The target is ribosomal protein S18-alanine N-acetyltransferase from Acetobacteraceae, or possibly one domain of it.

Target sequence: MRVWPVDAVGPEAARALSDLHEACFPSGEAWSAPNIRNLLAMPGCCAWVVATHDGLAGLVIARKALDEAEILTLCVAPDYRRRGVAQSLLKRMSESMKHAKVEKIFLEVRADNAAARTLYTSAGYSRCGFRANYYSDGSNAIVMCANLSDSL

Starting binder: GRRESTREISRRVARRLIAFFRSQGLDDPEFEAELRDVIESAEEFDEELLDRIRDVLSEFVPDEEEFNALFILMKLKLADLRSQ

The two are predicted to dock like this:
Amino acid sequence: MRVWPVDAVGPEAARALSDLHEACFPSGEAWSAPNIRNLLAMPGCCAWVVATHDGLAGLVIARKALDEAEILTLCVAPDYRRRGVAQSLLKRMSESMKHAKVEKIFLEVRADNAAARTLYTSAGYSRCGFRANYYSDGSNAIVMCANLSDSL
Amino acid sequence: GRRESTREISRRVARRLIAFFRSQGLDDPEFEAELRDVIESAEEFDEELLDRIRDVLSEFVPDEEEFNALFILMKLKLADLRSQ
Repeated sequence: MRVWPVDAVGPEAARALSDLHEACFPSGEAWSAPNIRNLLAMPGCCAWVVATHDGLAGLVIARKALDEAEILTLCVAPDYRRRGVAQSLLKRMSESMKHAKVEKIFLEVRADNAAARTLYTSAGYSRCGFRANYYSDGSNAIVMCANLSDSL
Repeated sequence: GRRESTREISRRVARRLIAFFRSQGLDDPEFEAELRDVIESAEEFDEELLDRIRDVLSEFVPDEEEFNALFILMKLKLADLRSQ
């Protein structure tokens, strides 16, 4: 599926992004429309979506700082899972980051989230760190990284 | 503050939607001229306007998957513009 860049958004587009995020994450972990709108207005913040006749099907938000970038969220609507949407989002985001001279992309993922870890591993990310008791409920995080620059 | 006239609103919306489509890689002058004409001749931002925009977009975006995505993204942009 084709991936589309998203610029700074107003209240209605932010609500649509928030609704998608709420469909993907447990109550209390989903991001509000105002928070998404503020985030997308910040320097270095980039977003991409997949859209269908049904609406927004996938979202990735990342933030670039100098030669590094962090994936802040990646979500795919339940009805569109296992259709390559997450892989397409990651690929397009990575291409954009490489064009912007980013050398390394990283993220944190819950250590017990095997599905997300498998997704990122298949996308070329590998474990590069660990953060004990990182989440408010005491859960651990794994730091995963991908290098965009050529070795040597 | 000062109210925008219907003509001023239509011109702003046309300008902003043309910019949106350019940002998504659709910057064909014929498309832009037809889209501008449709929006600036509208008296209301209703379903008839959406149908006319759909018709223009379908003429210039023959791929159904790309058309559906662009139309959804345009509707979100238009909703934001109308909430201003």

Every structure and binding outcome here is a prediction from a modeled interface, not a measurement.

## Step 1: Position 80

We begin with D to L at position 80, in the binder's fourth helix. The aspartate hydrogen-bonds to the backbone of the target's G10, E12 and A13. This mutation is predicted to bind far worse, with no reliable placement on the target. Those residues lie where a target helix begins, so the aspartate probably caps exposed backbone NH groups, which leucine cannot do.

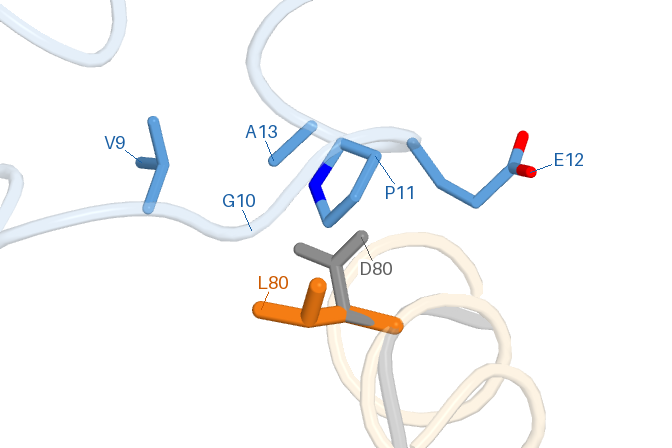
D to L at position 80, overlaid on the earlier pose near target G10, E12 and A13, with the old side chain gray, the new one orange and target residues blue. The close-ups each come from a single predicted structure, whose polar contacts are dashed; the discussion ignores those that don't recur across predictions.

## Step 2: Position 23

Back on the starting design, we try S to R at position 23, in the first helix, where serine grazes the target's P5 and D7. The change is predicted to strengthen binding, giving us a new best design so far. Arginine rests against P5 and forms a salt bridge with D7, so its reach and positive charge likely explain the gain.

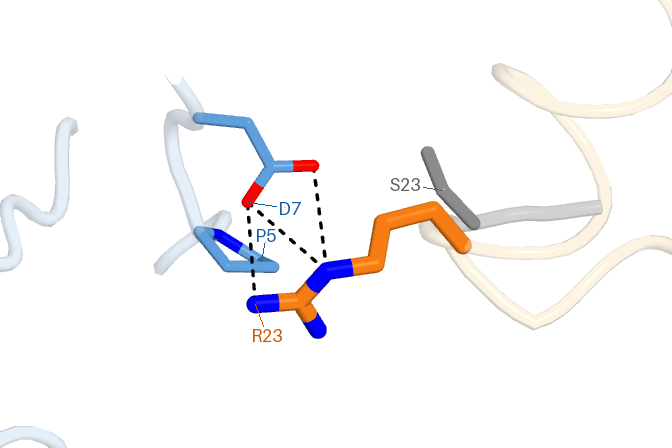
S to R at position 23, beside target P5 and D7.

## Step 3: Positions 65, 79 and 80

Now we combine E to L at position 65, A to G at position 79 and D to R at position 80. E65 brushes the target's M1 and R2, A79 lies against its E12, and D80 holds the helix start. The set is computed to be highly unfavorable and yields no dependable complex. Losing the aspartate could suffice, though glycine may also loosen the binder's helix.

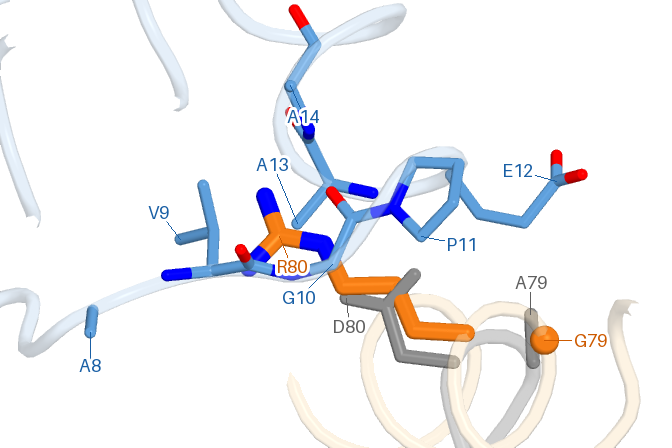
D to R at position 80 and A to G at position 79, overlaid on the earlier pose near target G10 through A13.

## Step 4: Position 39

Next is I to V at position 39, a second-helix residue with no lasting target contact. Predicted binding is essentially unchanged, and we keep isoleucine. Valine makes no steady contact either, and the binder seems to tolerate the missing methyl group.

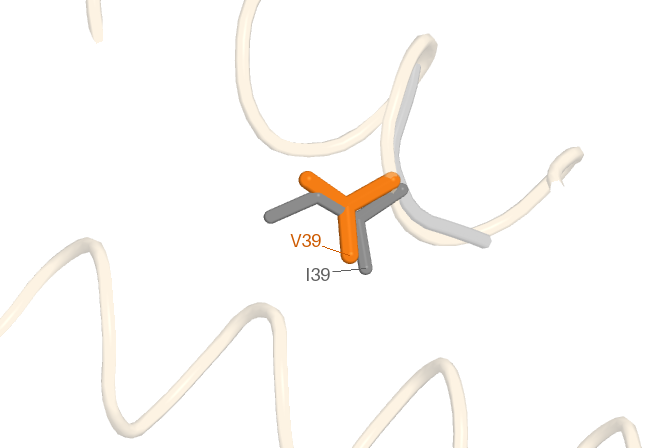
I to V at position 39, with no target residue close enough to show.

## Step 5: Positions 66, 69 and 76

This step makes E to F at position 66, A to S at position 69 and L to H at position 76. E66 pairs with the target's R2 and touches W4, A69 sits against W4 and A51, and L76 meets A13, A16 and L56. Together they are predicted to diminish binding sharply, leaving the docking uncertain. The salt bridge is lost and two nonpolar contacts turn polar, and any of these could matter.

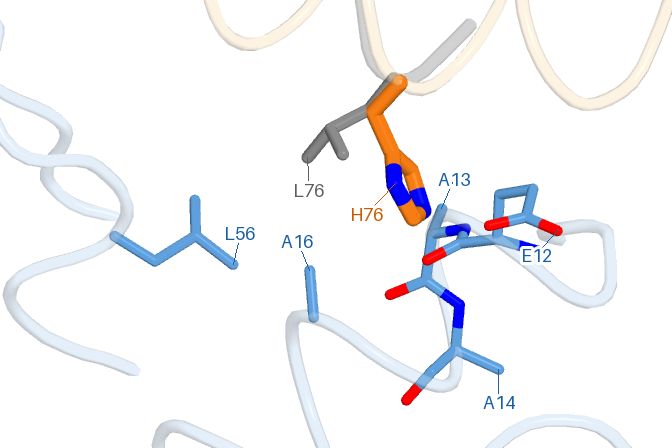
L to H at position 76, overlaid on the earlier pose near target A13, A16 and L56.

## Step 6: Position 67

Consider F to V at position 67, in the fourth helix but without steady target contact. The variant is predicted to bind much worse than the best design so far. Valine also stays clear of the target, so the contacts offer no explanation.

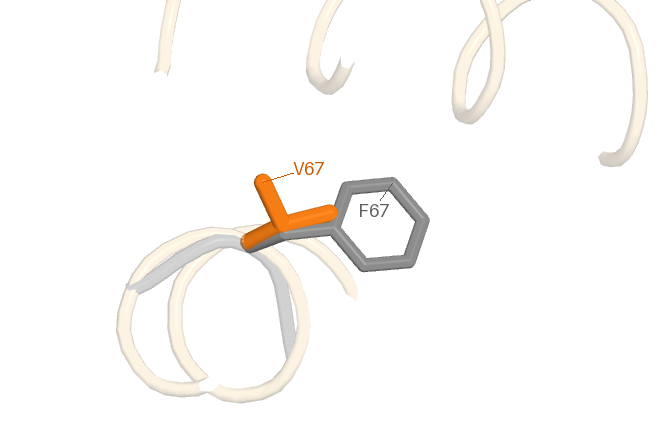
F to V at position 67, with no target residue in range.

## Step 7: Positions 69, 72 and 83

We try A to N at position 69, I to M at position 72 and S to A at position 83. On the target, A69 touches W4 and A51, I72 lies along H53 and G55, and S83 skims P11. The combination is predicted to weaken binding greatly, and no convincing arrangement emerges. Asparagine may crowd the alanine's site, but this step cannot separate the mutations.

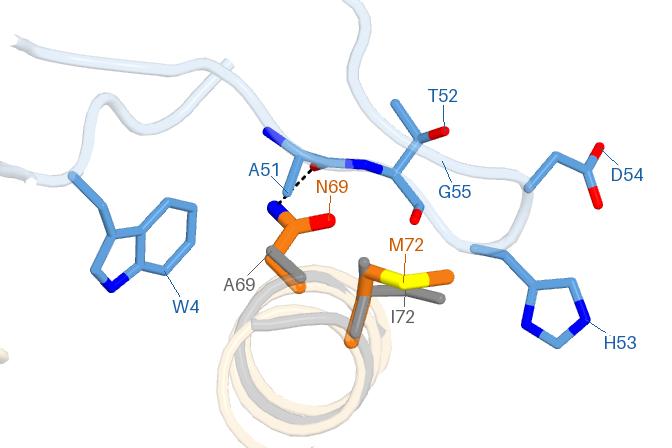
I to M at position 72 and A to N at position 69, near target W4, A51, H53 and G55.

## Step 8: Positions 73, 80 and 83

Here we have L to P at position 73, D to E at position 80 and S to T at position 83. L73 contacts the target's W4 and A51, while D80 and S83 sit by its helix start. This is computed to be very unfavorable, with the binder's placement unresolved. Proline probably disrupts the fourth helix, and glutamate may be too long for the cap.

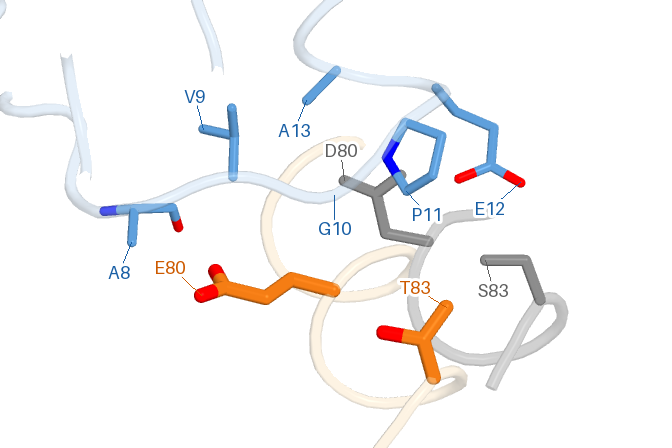
D to E at position 80 and S to T at position 83, near target G10 through A13.

## Step 9: Position 83

Now take S to A at position 83 alone, replacing the serine that skims the target's P11. Binding is predicted to stay about the same, so serine remains. Alanine has no steady contact, which suggests that this touch matters little and that the loss in step 7 came from the other mutations.

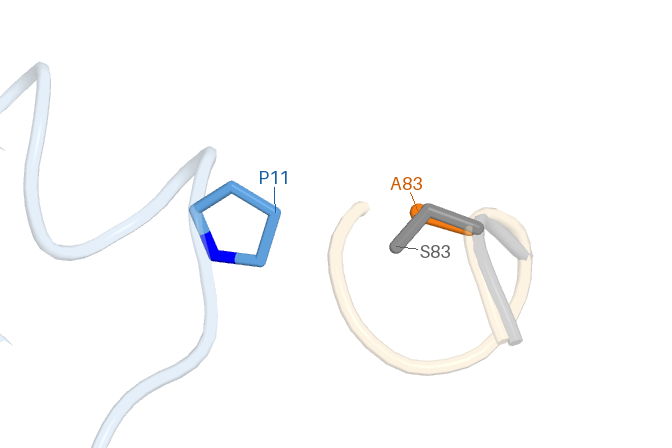
S to A at position 83, beside target P11.

## Step 10: Position 69

We turn to A to Q at position 69, where alanine nestles against the target's W4 and A51. This mutation is predicted to diminish binding severely, and the model finds no trustworthy fit. The site probably needs something small and nonpolar, consistent with the losses in the sets containing serine or asparagine here.

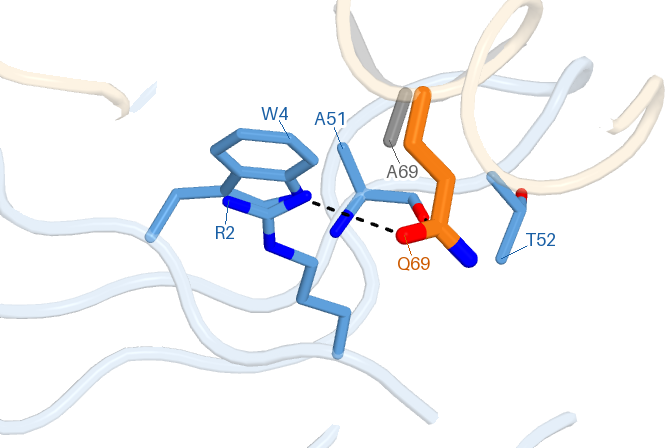
A to Q at position 69, near target W4 and A51.

## Step 11: Positions 23, 66 and 70

The mutations are R to V at position 23, E to I at position 66 and L to K at position 70. R23 and E66 form salt bridges with the target's D7 and R2, and L70 leans on its W4. The result is predicted to bind far worse and lacks a well-defined pose. Both bridges become impossible and a charge arrives beside the tryptophan, all plausible costs.

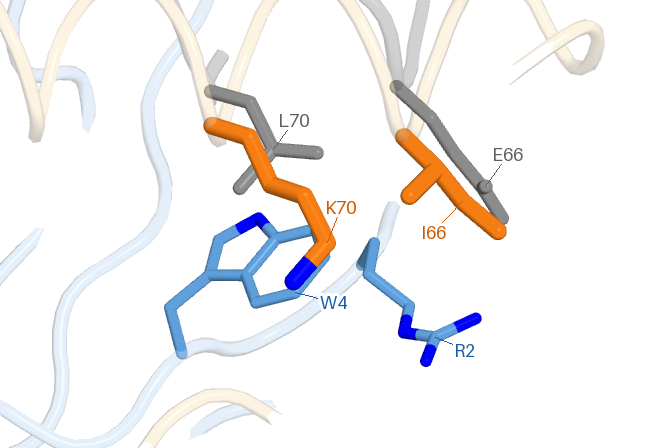
E to I at position 66 and L to K at position 70, near target R2 and W4.

## Step 12: Positions 23, 76 and 80

Next come R to S at position 23, L to A at position 76 and D to E at position 80. The old residues engage the target's D7, its patch around A16 and L56, and its helix start, respectively. These changes are predicted to weaken binding substantially, without a credible complex. Beyond undoing step 2, they likely leave a gap at the patch and shift the capping carboxylate.

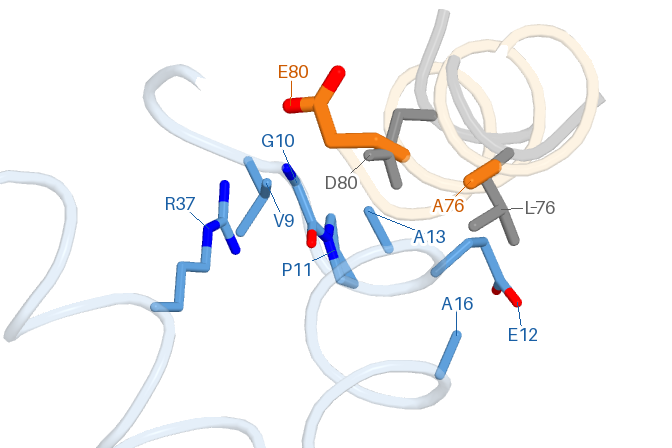
D to E at position 80 and L to A at position 76, overlaid on the earlier pose near target G10 through A13 and A16.

## Step 13: Positions 66, 68 and 70

We make E to R at position 66, N to E at position 68 and L to S at position 70. E66 pairs with the target's R2, N68 touches H53, and L70 covers part of W4. The trio is computed to be strongly unfavorable, and its docking is unreliable. Arginine may repel R2, while serine offers the tryptophan little nonpolar surface.

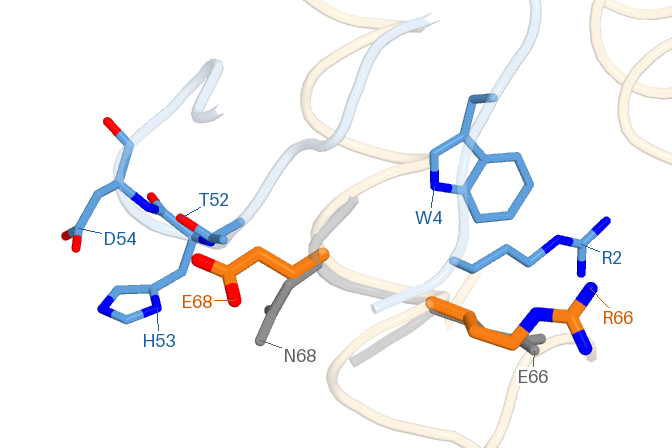
E to R at position 66 and N to E at position 68, overlaid on the earlier pose near target R2, W4 and H53.

## Step 14: Positions 66, 76 and 80

Now we test E to A at position 66, L to F at position 76 and D to N at position 80. The originals contact the target's R2, its A16 and L56 patch, and its helix start. Predicted binding is much worse, with no settled orientation. Two negative charges vanish from sites that seem to favor them, and phenylalanine may overfill the patch.

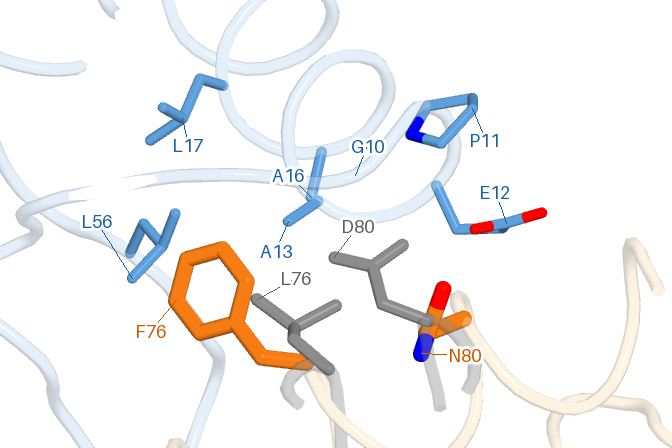
D to N at position 80 and L to F at position 76, near target G10 through A13, A16 and L56.

## Step 15: Positions 23, 24 and 66

This step brings R to V at position 23, Q to F at position 24 and E to Y at position 66. R23 and E66 supply the salt bridges. Q24 lies against the target's W4 and P5, hydrogen-bonds to the P5 backbone, and makes a backbone hydrogen bond with R2. The variant is predicted to bind far worse and cannot be placed with assurance. Added nonpolar surface apparently fails to replace those polar pairings.

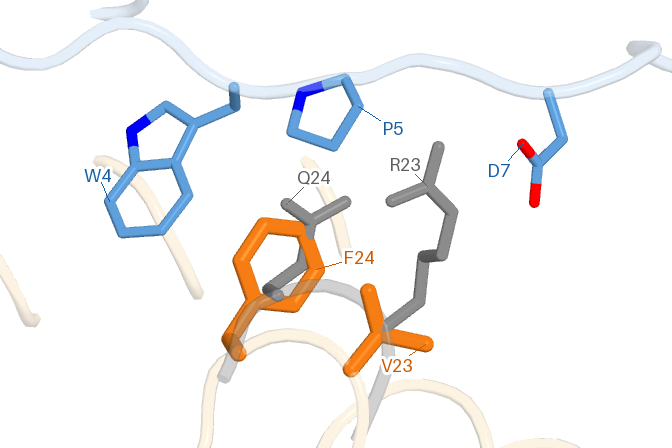
Q to F at position 24 and R to V at position 23, near target W4, P5 and D7.

## Step 16: Position 80

We try D to Y at position 80, replacing the aspartate bonded to the target's G10, E12 and A13. The mutation is computed to be highly unfavorable, leaving no reliable pose. Tyrosine can hydrogen-bond, but its bulky, neutral ring probably cannot reproduce a compact carboxylate cap.

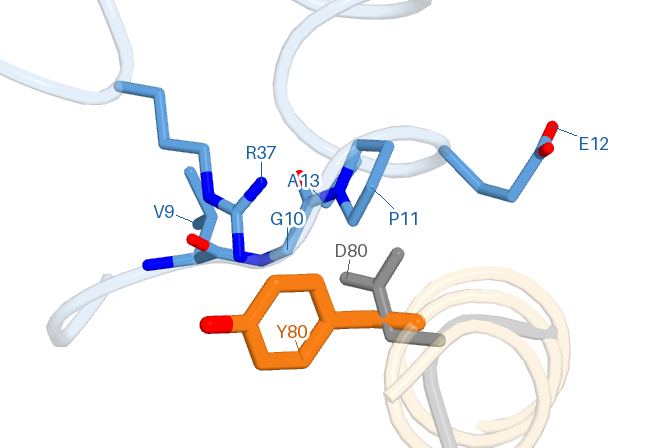
D to Y at position 80, overlaid on the earlier pose near target G10 through A13.

## Step 17: Positions 47, 66 and 72

Here we combine E to Q at position 47, E to D at position 66 and I to V at position 72. E47, in the third helix, has no steady target contact, E66 meets the target's R2 and W4, and I72 meets H53 and G55. The set is predicted to boost binding, and all three mutations join the best design so far. D66 keeps the salt bridge and the W4 contact, V72 keeps its partners, and Q47 stays off the interface. Shorter side chains may fit more snugly, but no single mutation can take the credit.

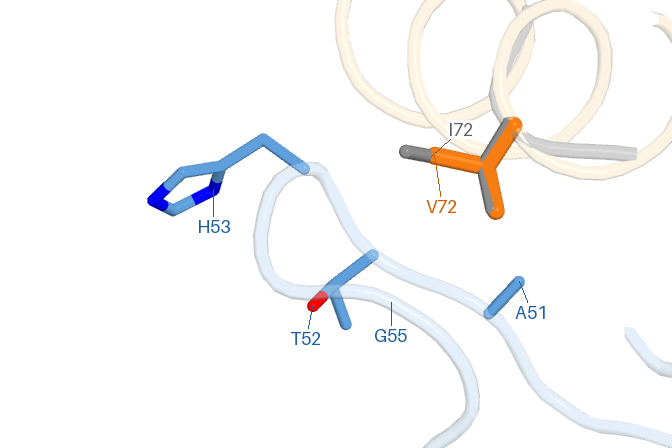
I to V at position 72, near target H53 and G55.

## Step 18: Positions 23, 70 and 80

We make R to N at position 23, L to E at position 70 and D to E at position 80. R23 pairs with the target's D7, though it also lies near the like-charged R92. L70 touches W4, and D80 holds the helix start. The changes are predicted to diminish binding heavily, and the complex is poorly defined. Any relief from R92 is presumably outweighed by the lost bridge, the charge beside W4 or the longer cap.

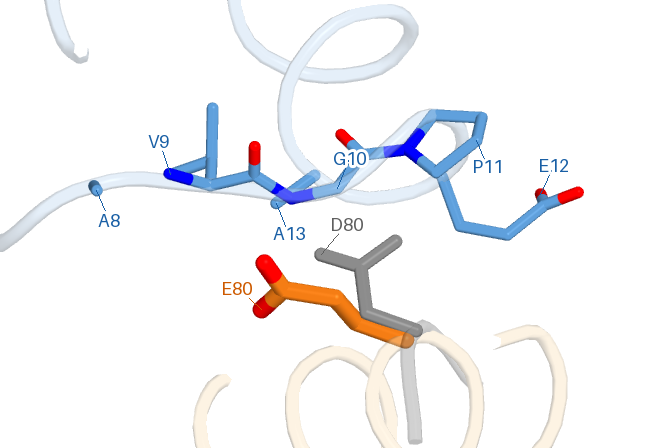
D to E at position 80, overlaid on the earlier pose near target G10 through A13.

## Step 19: Positions 16, 59 and 67

Now come R to G at position 16, E to R at position 59 and F to V at position 67, in the first, third and fourth helices. None of the old residues steadily contacts the target. This design is predicted to bind better, and we keep all three mutations. The new residues make no steady contact either, so the interface does not explain the gain. Valine at position 67 was computed to be very unfavorable in step 6, suggesting that its effect depends on the surrounding sequence.

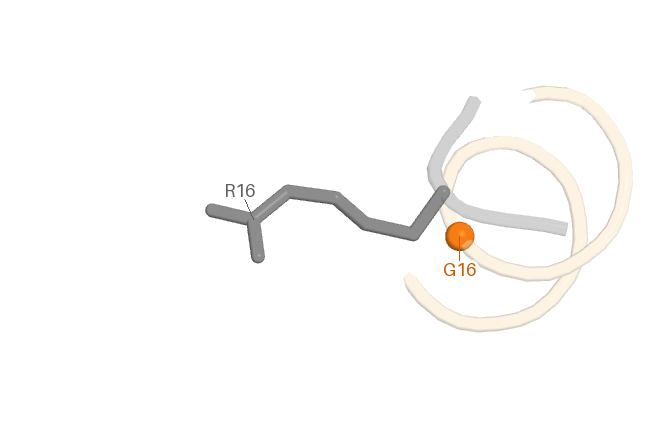
R to G at position 16, with no target residue near enough to draw.

## What this target wants

The overall best design carries the mutations from steps 2, 17 and 19. It has a confidently modeled interface and is predicted to bind far better than the start.

Final binder: GRRESTREISRRVARGLIAFFRRQGLDDPEFEAELRDVIESAEEFDQELLDRIRDVLSRFVPDEEDVNALFVLMKLKLADLRSQ

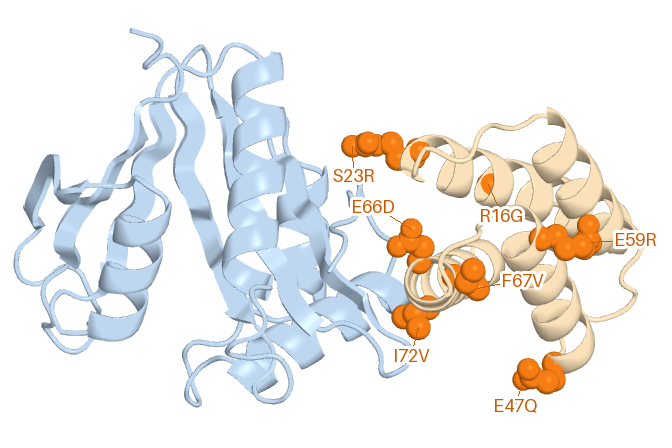
The final complex, with the target pale blue, the binder pale orange and side chains that differ from the start as orange spheres.

The predictions favor a nonpolar helix face held by polar anchors. The clearest requirements, each tested alone, are binder D80 at the backbone of target G10, E12 and A13, and a small alanine at binder position 69 against target W4 and A51. Binder R23 adds a favorable salt bridge to target D7.

The remaining preferences rest on modeled contacts and combined mutations. Binder position 66 suits an acidic residue facing target R2, and binder Q24 supplies a hydrogen bond to the target's P5 backbone. Leucines at binder positions 70 and 73 cover target W4, another at position 76 meets A13, A16 and L56, and valine at position 72 fits along H53 and G55.

The predictions argue against replacing D80, enlarging A69, giving up the salt bridges, or putting polar residues or proline into the leucine face. They also favor judging mutations away from the interface in the full sequence, since position 67 shows how much their computed effect can vary.